# Side-chain swaps in a minibinder against a putative anthranilate synthase

The target is a putative bacterial anthranilate synthase.

Target sequence: MFGVCLGLQGIVEAFGGELGVLDYPMHGKPSTVRHRGVGIFEGLPTEFQVGRYHSLFARRETFPACLEVTAETEDGVIMGVRHRELPIEAVQFHPESILTAEGDHGLKLMENAVKLGKTAKVGLG

Starting binder: GSFPPYYSVGDFMITDDGTVYYVEMIDEENERYRIRDANSGEAIEVTQKELRQMMIEMVKRYAQ

The predicted pose of the binder on its target:
Amino acid sequence: MFGVCLGLQGIVEAFGGELGVLDYPMHGKPSTVRHRGVGIFEGLPTEFQVGRYHSLFARRETFPACLEVTAETEDGVIMGVRHRELPIEAVQFHPESILTAEGDHGLKLMENAVKLGKTAKVGLG
Amino acid sequence: GSFPPYYSVGDFMITDDGTVYYVEMIDEENERYRIRDANSGEAIEVTQKELRQMMIEMVKRYAQ
Repeated sequence: MFGVCLGLQGIVEAFGGELGVLDYPMHGKPSTVRHRGVGIFEGLPTEFQVGRYHSLFARRETFPACLEVTAETEDGVIMGVRHRELPIEAVQFHPESILTAEGDHGLKLMENAVKLGKTAKVGLG
Repeated sequence: GSFPPYYSVGDFMITDDGTVYYVEMIDEENERYRIRDANSGEAIEVTQKELRQMMIEMVKRYAQ
């Protein structure tokens, strides 16, 4: 399972986390994301520019223990999450956005997300 | 719920079977989202509350 924007928000809520509303909604604005180089971020630069199109964010105070933060902005907005055991990952930013297109980082992230689905099928198989 | 909408056109979820659900359109006047199944080509019209609940239920079903 891989979620983008509303998909991350749904994953966080499904496991008991709460959402907040940004003071300044991001509607087609770039941000730099820093990540842990794990899961869908494997093989990507430690920091890269992403396109953001959201007003909701995952609150840290109620972040579910079964999830871990895989990426965030410099000011601490959660940008990536994964489940510690299940093949579930998500990002708050849009990897397909033109604002994420530099260096094909969005494409590489989506390629890693496809592998997540293939790993789940093999695990069932 | 009141608009403006919390979700954006292009927001999506890929399920374990490879199905892609995405926000295709926002009808702000009627406070509805069109959600398209990219694989089947079928779409539904949902409220913001229904969309939120749909995402939660989809994840919970997968996690069980």

All structures and binding outcomes here are computed predictions, not measurements.

## Y to E at position 6 and K to V at position 60

The binder's loop residue Y6 rests on target L56, and its helix residue K60 on target A14. Predicted affinity after these swaps stands far below that of the incumbent, the starting design. E6 still meets L56, while V60 only grazes A14. Either swap could be responsible.

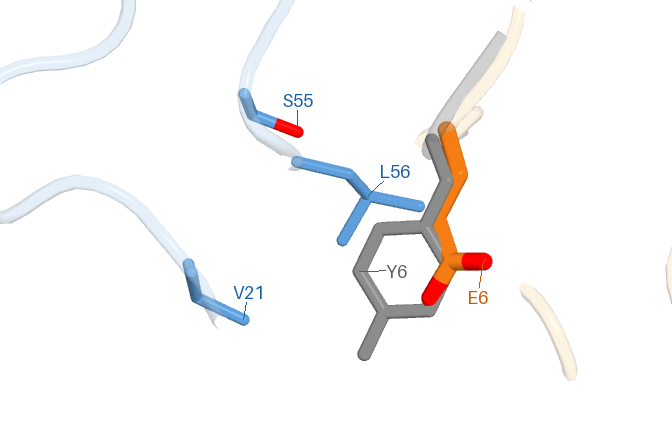
Y to E at position 6, with the old side chain gray, the new orange, and target V21, S55 and L56 blue. Dashes in these pictures mark polar contacts in a single prediction; the discussion ignores those that don't recur across predictions.

## Y to M at position 7

In the same binder loop, Y7 lies against target L6. This mutant is predicted to bind far worse. It cannot be placed reliably, so a need for the ring is only an inference.

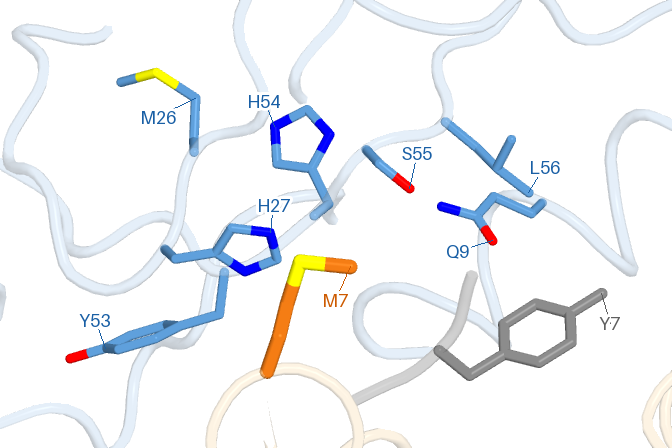
Y to M at position 7, overlaid on the earlier pose, near target H27, Y53 and L56.

## D to Q at position 16

The binder's loop residue D16 brushes target K121. Scoring the swap suggests unchanged predicted binding. Q16 skims target M1, A120 and K121, probably too lightly to matter.

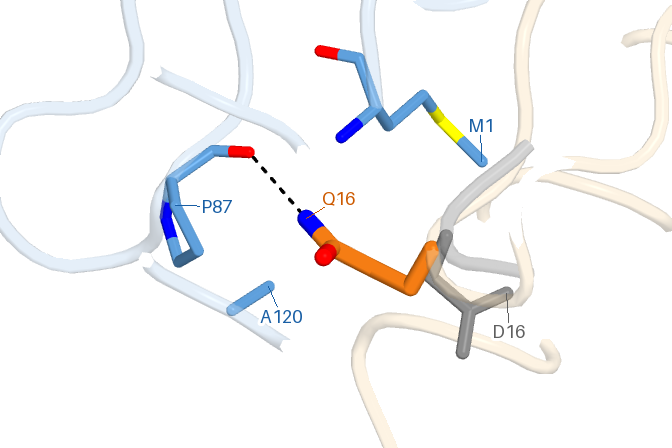
D to Q at position 16, with target M1, P87 and A120.

## P to A at position 5

The binder's loop residue P5 just reaches target S55. Computed affinity stands level with the incumbent's. A5 makes no lasting contact, suggesting that proline's is dispensable.

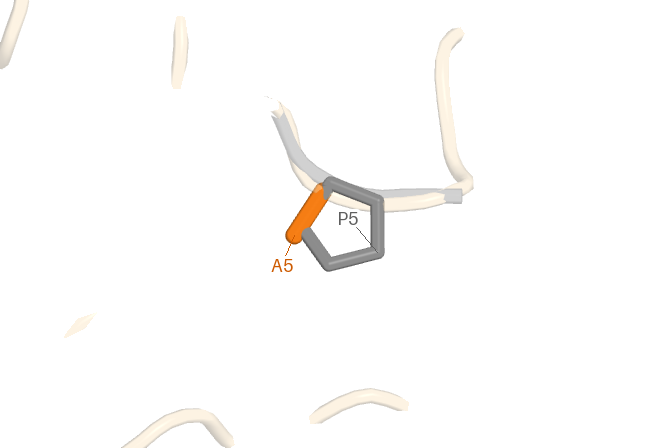
P to A at position 5, with no target residue close enough to draw.

## R to D at position 52

From the binder's helix, R52 lies against target E13 and forms a salt bridge with it. The modelled interface binds far worse. No dependable pose emerges, but aspartate plausibly turns attraction to E13 into repulsion.

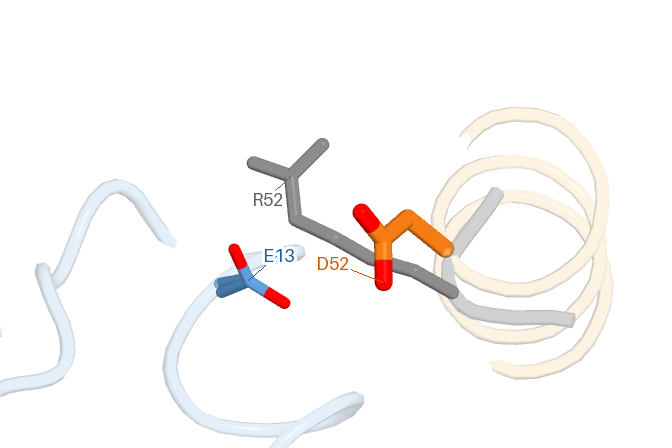
R to D at position 52, with target E13.

## I to V at position 14 and A to L at position 63

The binder's strand residue I14 meets target F2 through packing and a backbone hydrogen bond, while helix residue A63 touches target F15. Scoring the pair predicts poorer binding. V14 keeps the hydrogen bond but loses the packing, and L63 still touches F15. This mutant alone cannot separate their effects.

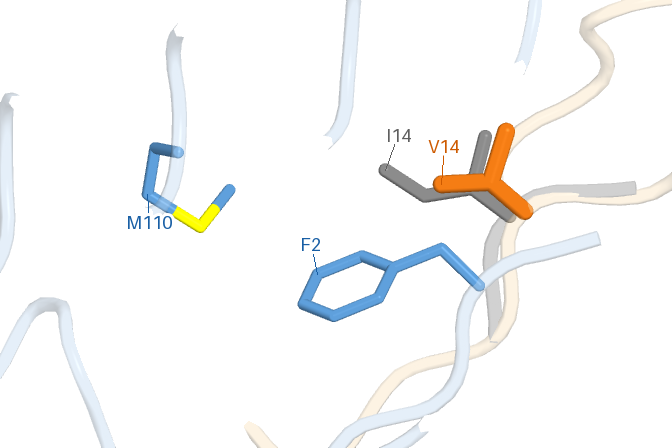
I to V at position 14, with target F2 and M110.

## Y to F at position 6

This swap removes the hydroxyl from binder Y6, which contacts target L56. Expected affinity stands level with the incumbent's. F6 keeps the contact, so the hydroxyl appears unnecessary.

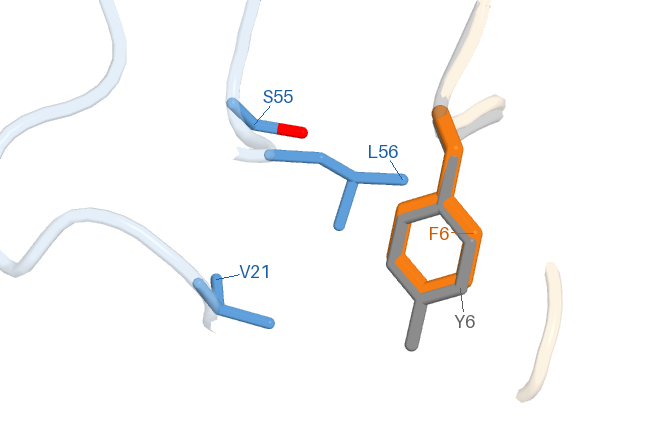
Y to F at position 6, with target V21, S55 and L56.

## A to L at position 63

Binder A63, against target F15, now changes alone. The mutant is predicted to bind worse. L63 retains that contact, so the contacts leave the loss unexplained, though the site may favor a small residue. This swap could account for the earlier loss alongside V14.

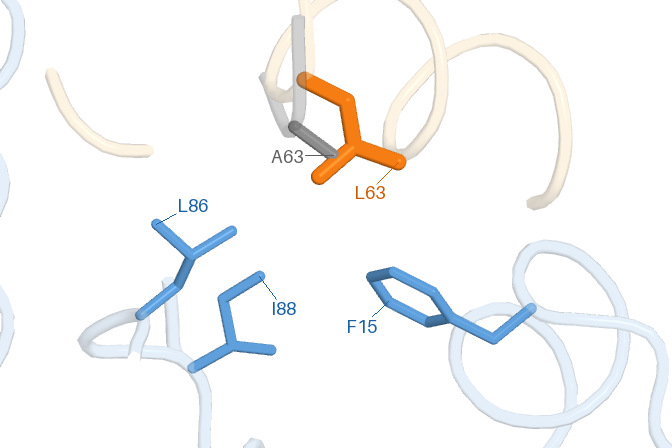
A to L at position 63, with target F15, L86 and I88.

## V to A at position 59

The binder's helix residue V59 nestles among target M1, I11, A14 and F15. Scoring the swap suggests far poorer predicted binding. The mutant's placement is uncertain, but alanine probably underfills this hydrophobic hollow.

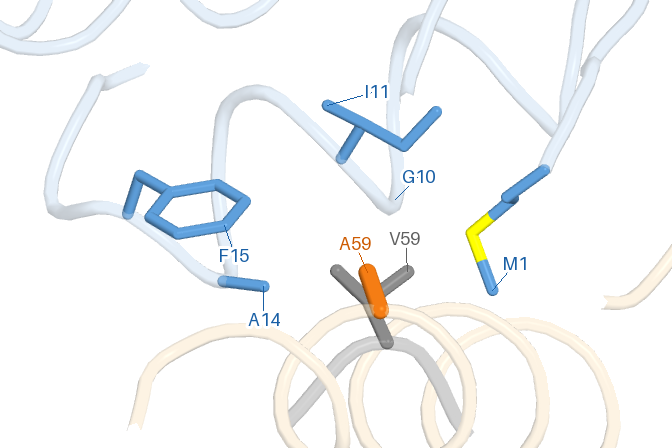
V to A at position 59, with target M1, I11, A14 and F15.

## R to M at position 52

Binder R52, the salt-bridge partner of target E13, now becomes neutral. Predicted affinity stands below the incumbent's. M52 lies along target Q9, G10 and E13, and binder Y7 gains contact with target L56. Added packing apparently cannot replace the charge pair, although methionine costs less than aspartate.

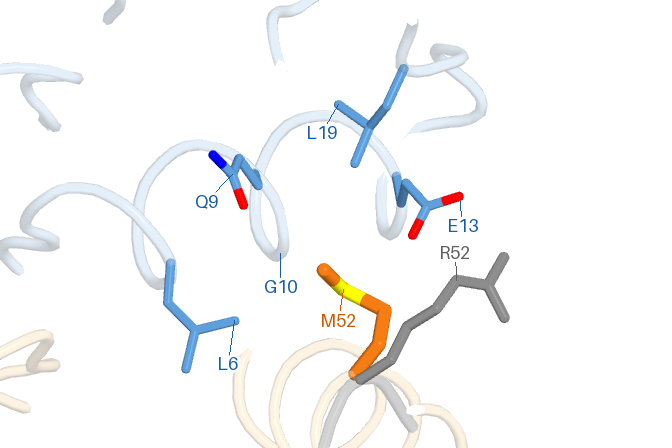
R to M at position 52, with target Q9, G10 and E13.

## P to Y at position 5

Binder P5, in glancing contact with target S55, becomes aromatic. The modelled interface binds worse. Y5 only brushes target H27 and S55, which explains little. Since alanine is tolerated, bulk is a likelier cause than losing proline.

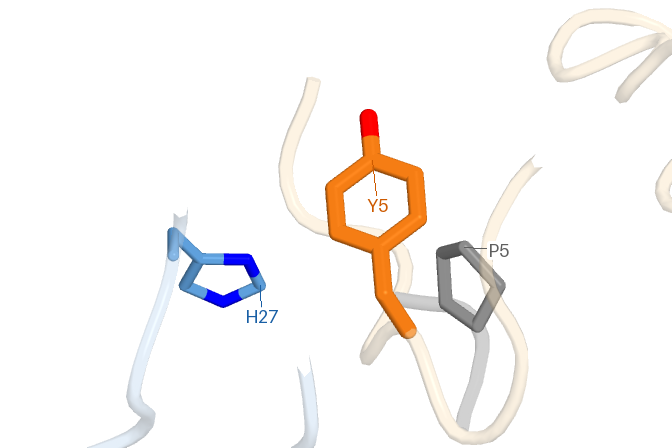
P to Y at position 5, with target H27.

## I to M at position 14

Binder I14 rests on target F2 and pairs with its backbone. Scoring this swap predicts better binding, and the mutant becomes the incumbent. M14 keeps both interactions. The contacts reveal no cause, but a longer, unbranched chain may fit this nonpolar surface better.

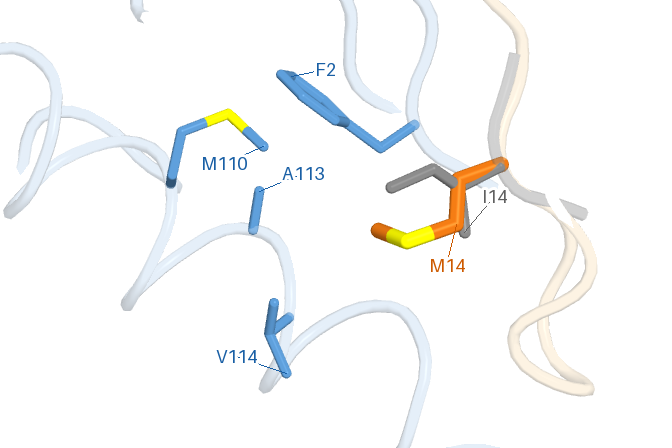
I to M at position 14, with target F2, M110, A113 and V114.

## Y to H at position 62

The binder's helix residue Y62 leans on target M1 and I88. Computed affinity stands level with the incumbent's, so Y62 stays. H62 reaches both partners, suggesting that a smaller ring suffices.

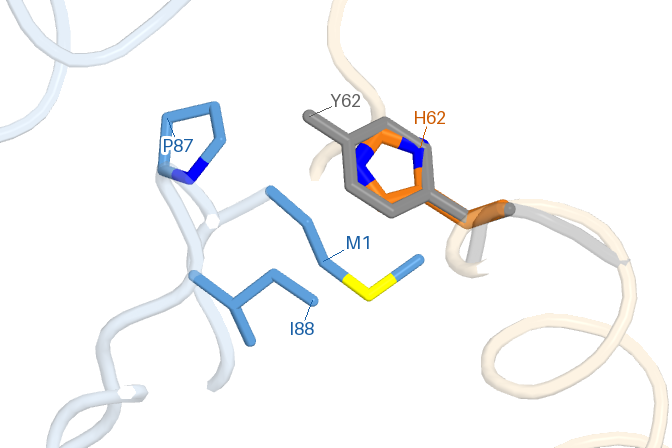
Y to H at position 62, with target M1, P87 and I88.

## Y to N at position 6 and F to M at position 12

Binder Y6 touches target L56. On the binder's strand, F12 contacts target F2, V4 and M110 and shares a backbone hydrogen bond with V4. The mutant is predicted to bind better, and both swaps join M14 in the incumbent.

N6 still meets L56, and M12 keeps all but the M110 contact. Binder R52 loses its packing against target E13, though not the salt bridge. These changes do not explain the gain, and neither swap can be credited alone.

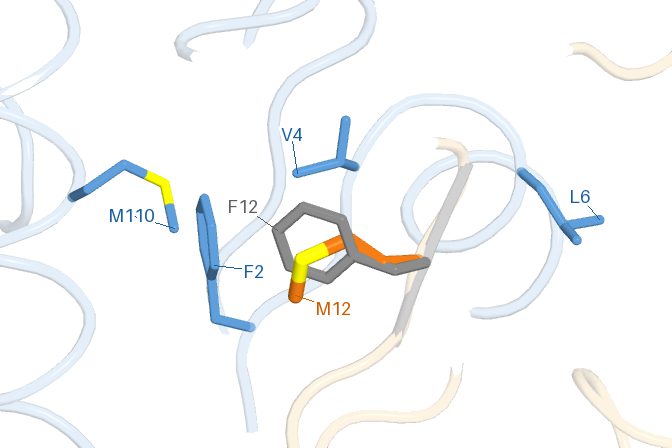
F to M at position 12, with target F2, V4, L6 and M110.

## D to Y at position 16

Binder D16 now skims target M1, G117 and K121. Scoring the swap suggests poorer predicted binding. Y16 settles against target L124, so a new contact need not help. With glutamine tolerated earlier, the ring may be too bulky for this loop.

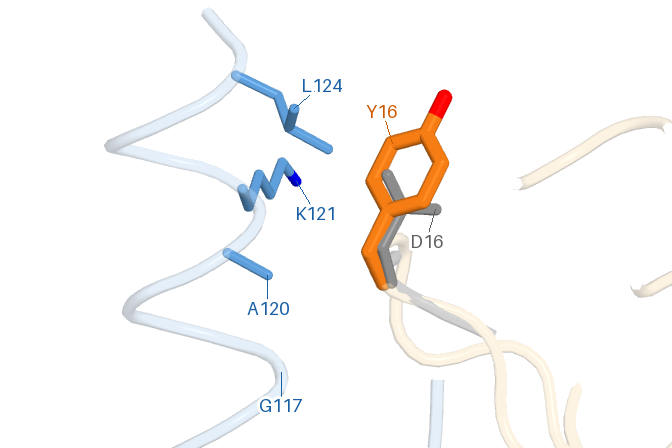
D to Y at position 16, with target G117, K121 and L124.

## S to E at position 8 and A to E at position 63

The binder's loop residue S8 hydrogen-bonds to the backbone of target Y53, and binder A63 touches target F15. Expected affinity stands far below the incumbent's.

E8 meets Y53 without the hydrogen bond, and E63 stays on F15. Binder R52 regains packing with target E13, binder Y62 adds target L86 and P87, and binder M14 loses a contact with target A113. The missing bond or a charge beside nonpolar F15 could each be costly.

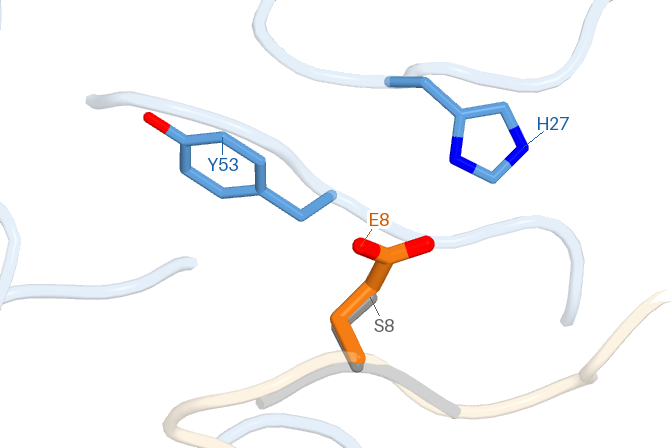
S to E at position 8, with target H27 and Y53.

## V to L at position 59 and Y to W at position 62

On the binder's helix, V59 contacts target M1, I11, A14 and F15, while Y62 contacts target M1 and I88. This mutant is predicted to bind far worse. Its pose is unresolved, but either larger side chain might crowd the patch.

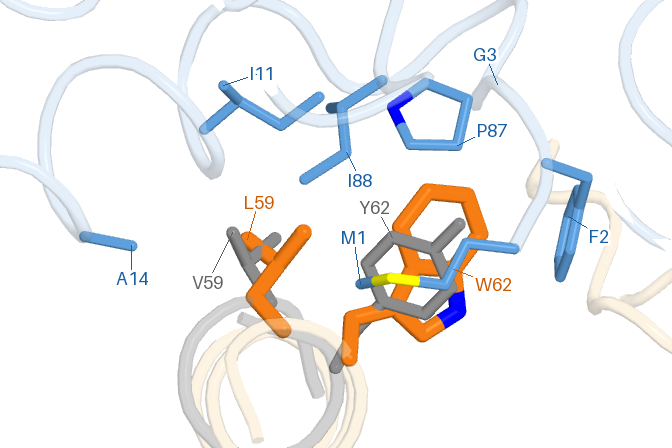
V to L at position 59 and Y to W at position 62, with target M1, I11, A14 and I88.

## E to Y at position 28

The binder's loop residue E28 has no consistent target contact. Scoring the swap predicts unchanged binding, and E28 stays. Y28 also finds no partner, presumably because it lies outside the interface.

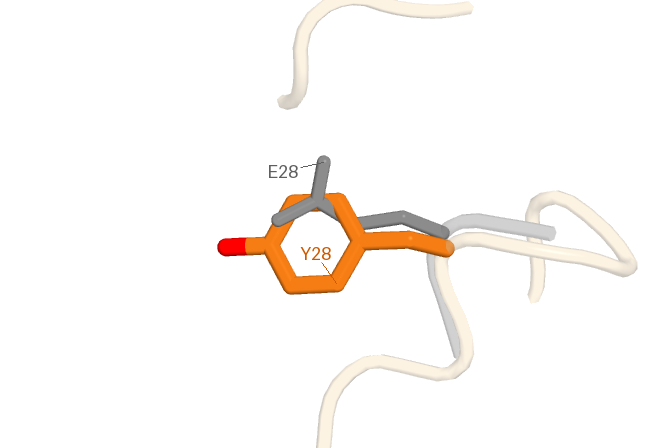
E to Y at position 28, with no target residue close enough to draw.

## T to L at position 15

The binder's strand residue T15 makes no persistent target contact. Predicted affinity stands above the incumbent's, and the swap is kept. L15 only grazes target M1, but binder D16 gains a hydrogen bond to the M1 backbone, so the benefit may be indirect.

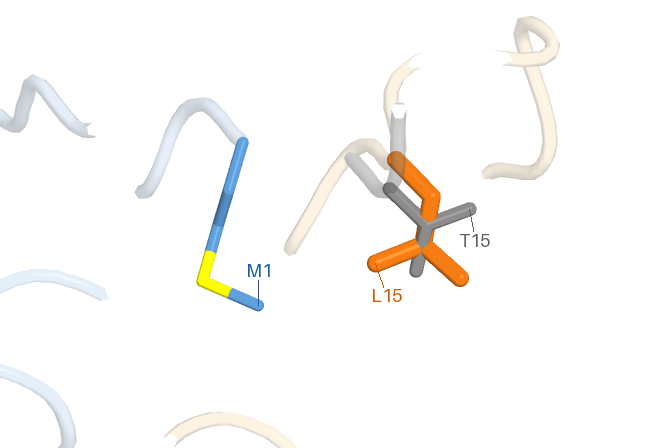
T to L at position 15, with target M1.

## The resulting design and what the target favors

The best design carries N6, M12, M14 and L15. Its interface is confidently modelled, and it is predicted to bind far better than the start.

Final binder: GSFPPNYSVGDMMMLDDGTVYYVEMIDEENERYRIRDANSGEAIEVTQKELRQMMIEMVKRYAQ

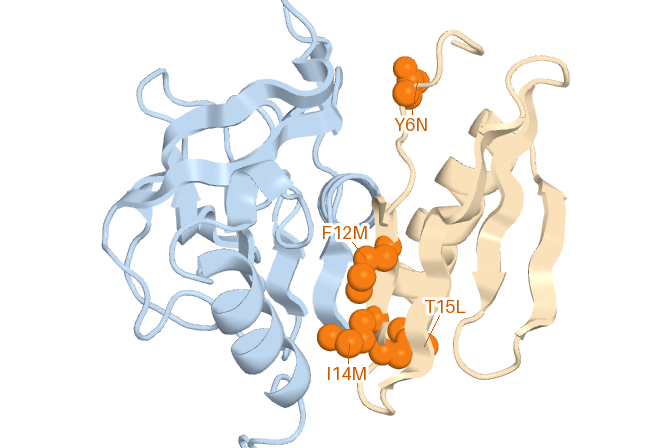
The final complex, with the target pale blue, the binder pale orange and the changed side chains as orange spheres.

The predictions favor a binder strand that pairs with the backbone of target F2 and V4 and carries flexible nonpolar side chains. Methionine suits position 14, where it ends up against target F2, A113 and V114, and leucine suits 15. M12 is supported only together with N6. Binder D11, hydrogen-bonded to target L6 and H94, and M13, against target M1, G7 and I11, remain untested.

On the binder's helix, the predictions favor arginine at 52 opposite target E13, valine at 59 in the hydrophobic hollow, tyrosine or histidine at 62, and alanine at 63. In its loops, they favor keeping tyrosine at 7 and the small hydrogen-bonding residues at 8 and 16, while position 6 need not be aromatic.

They disfavor removing or reversing the charge at 52, shrinking 59, and adding bulk at 5, 16 or 63. Enlarging 59 and 62, placing glutamates at 8 and 63, and combining E6 with V60 are also disfavored, though tested only as pairs.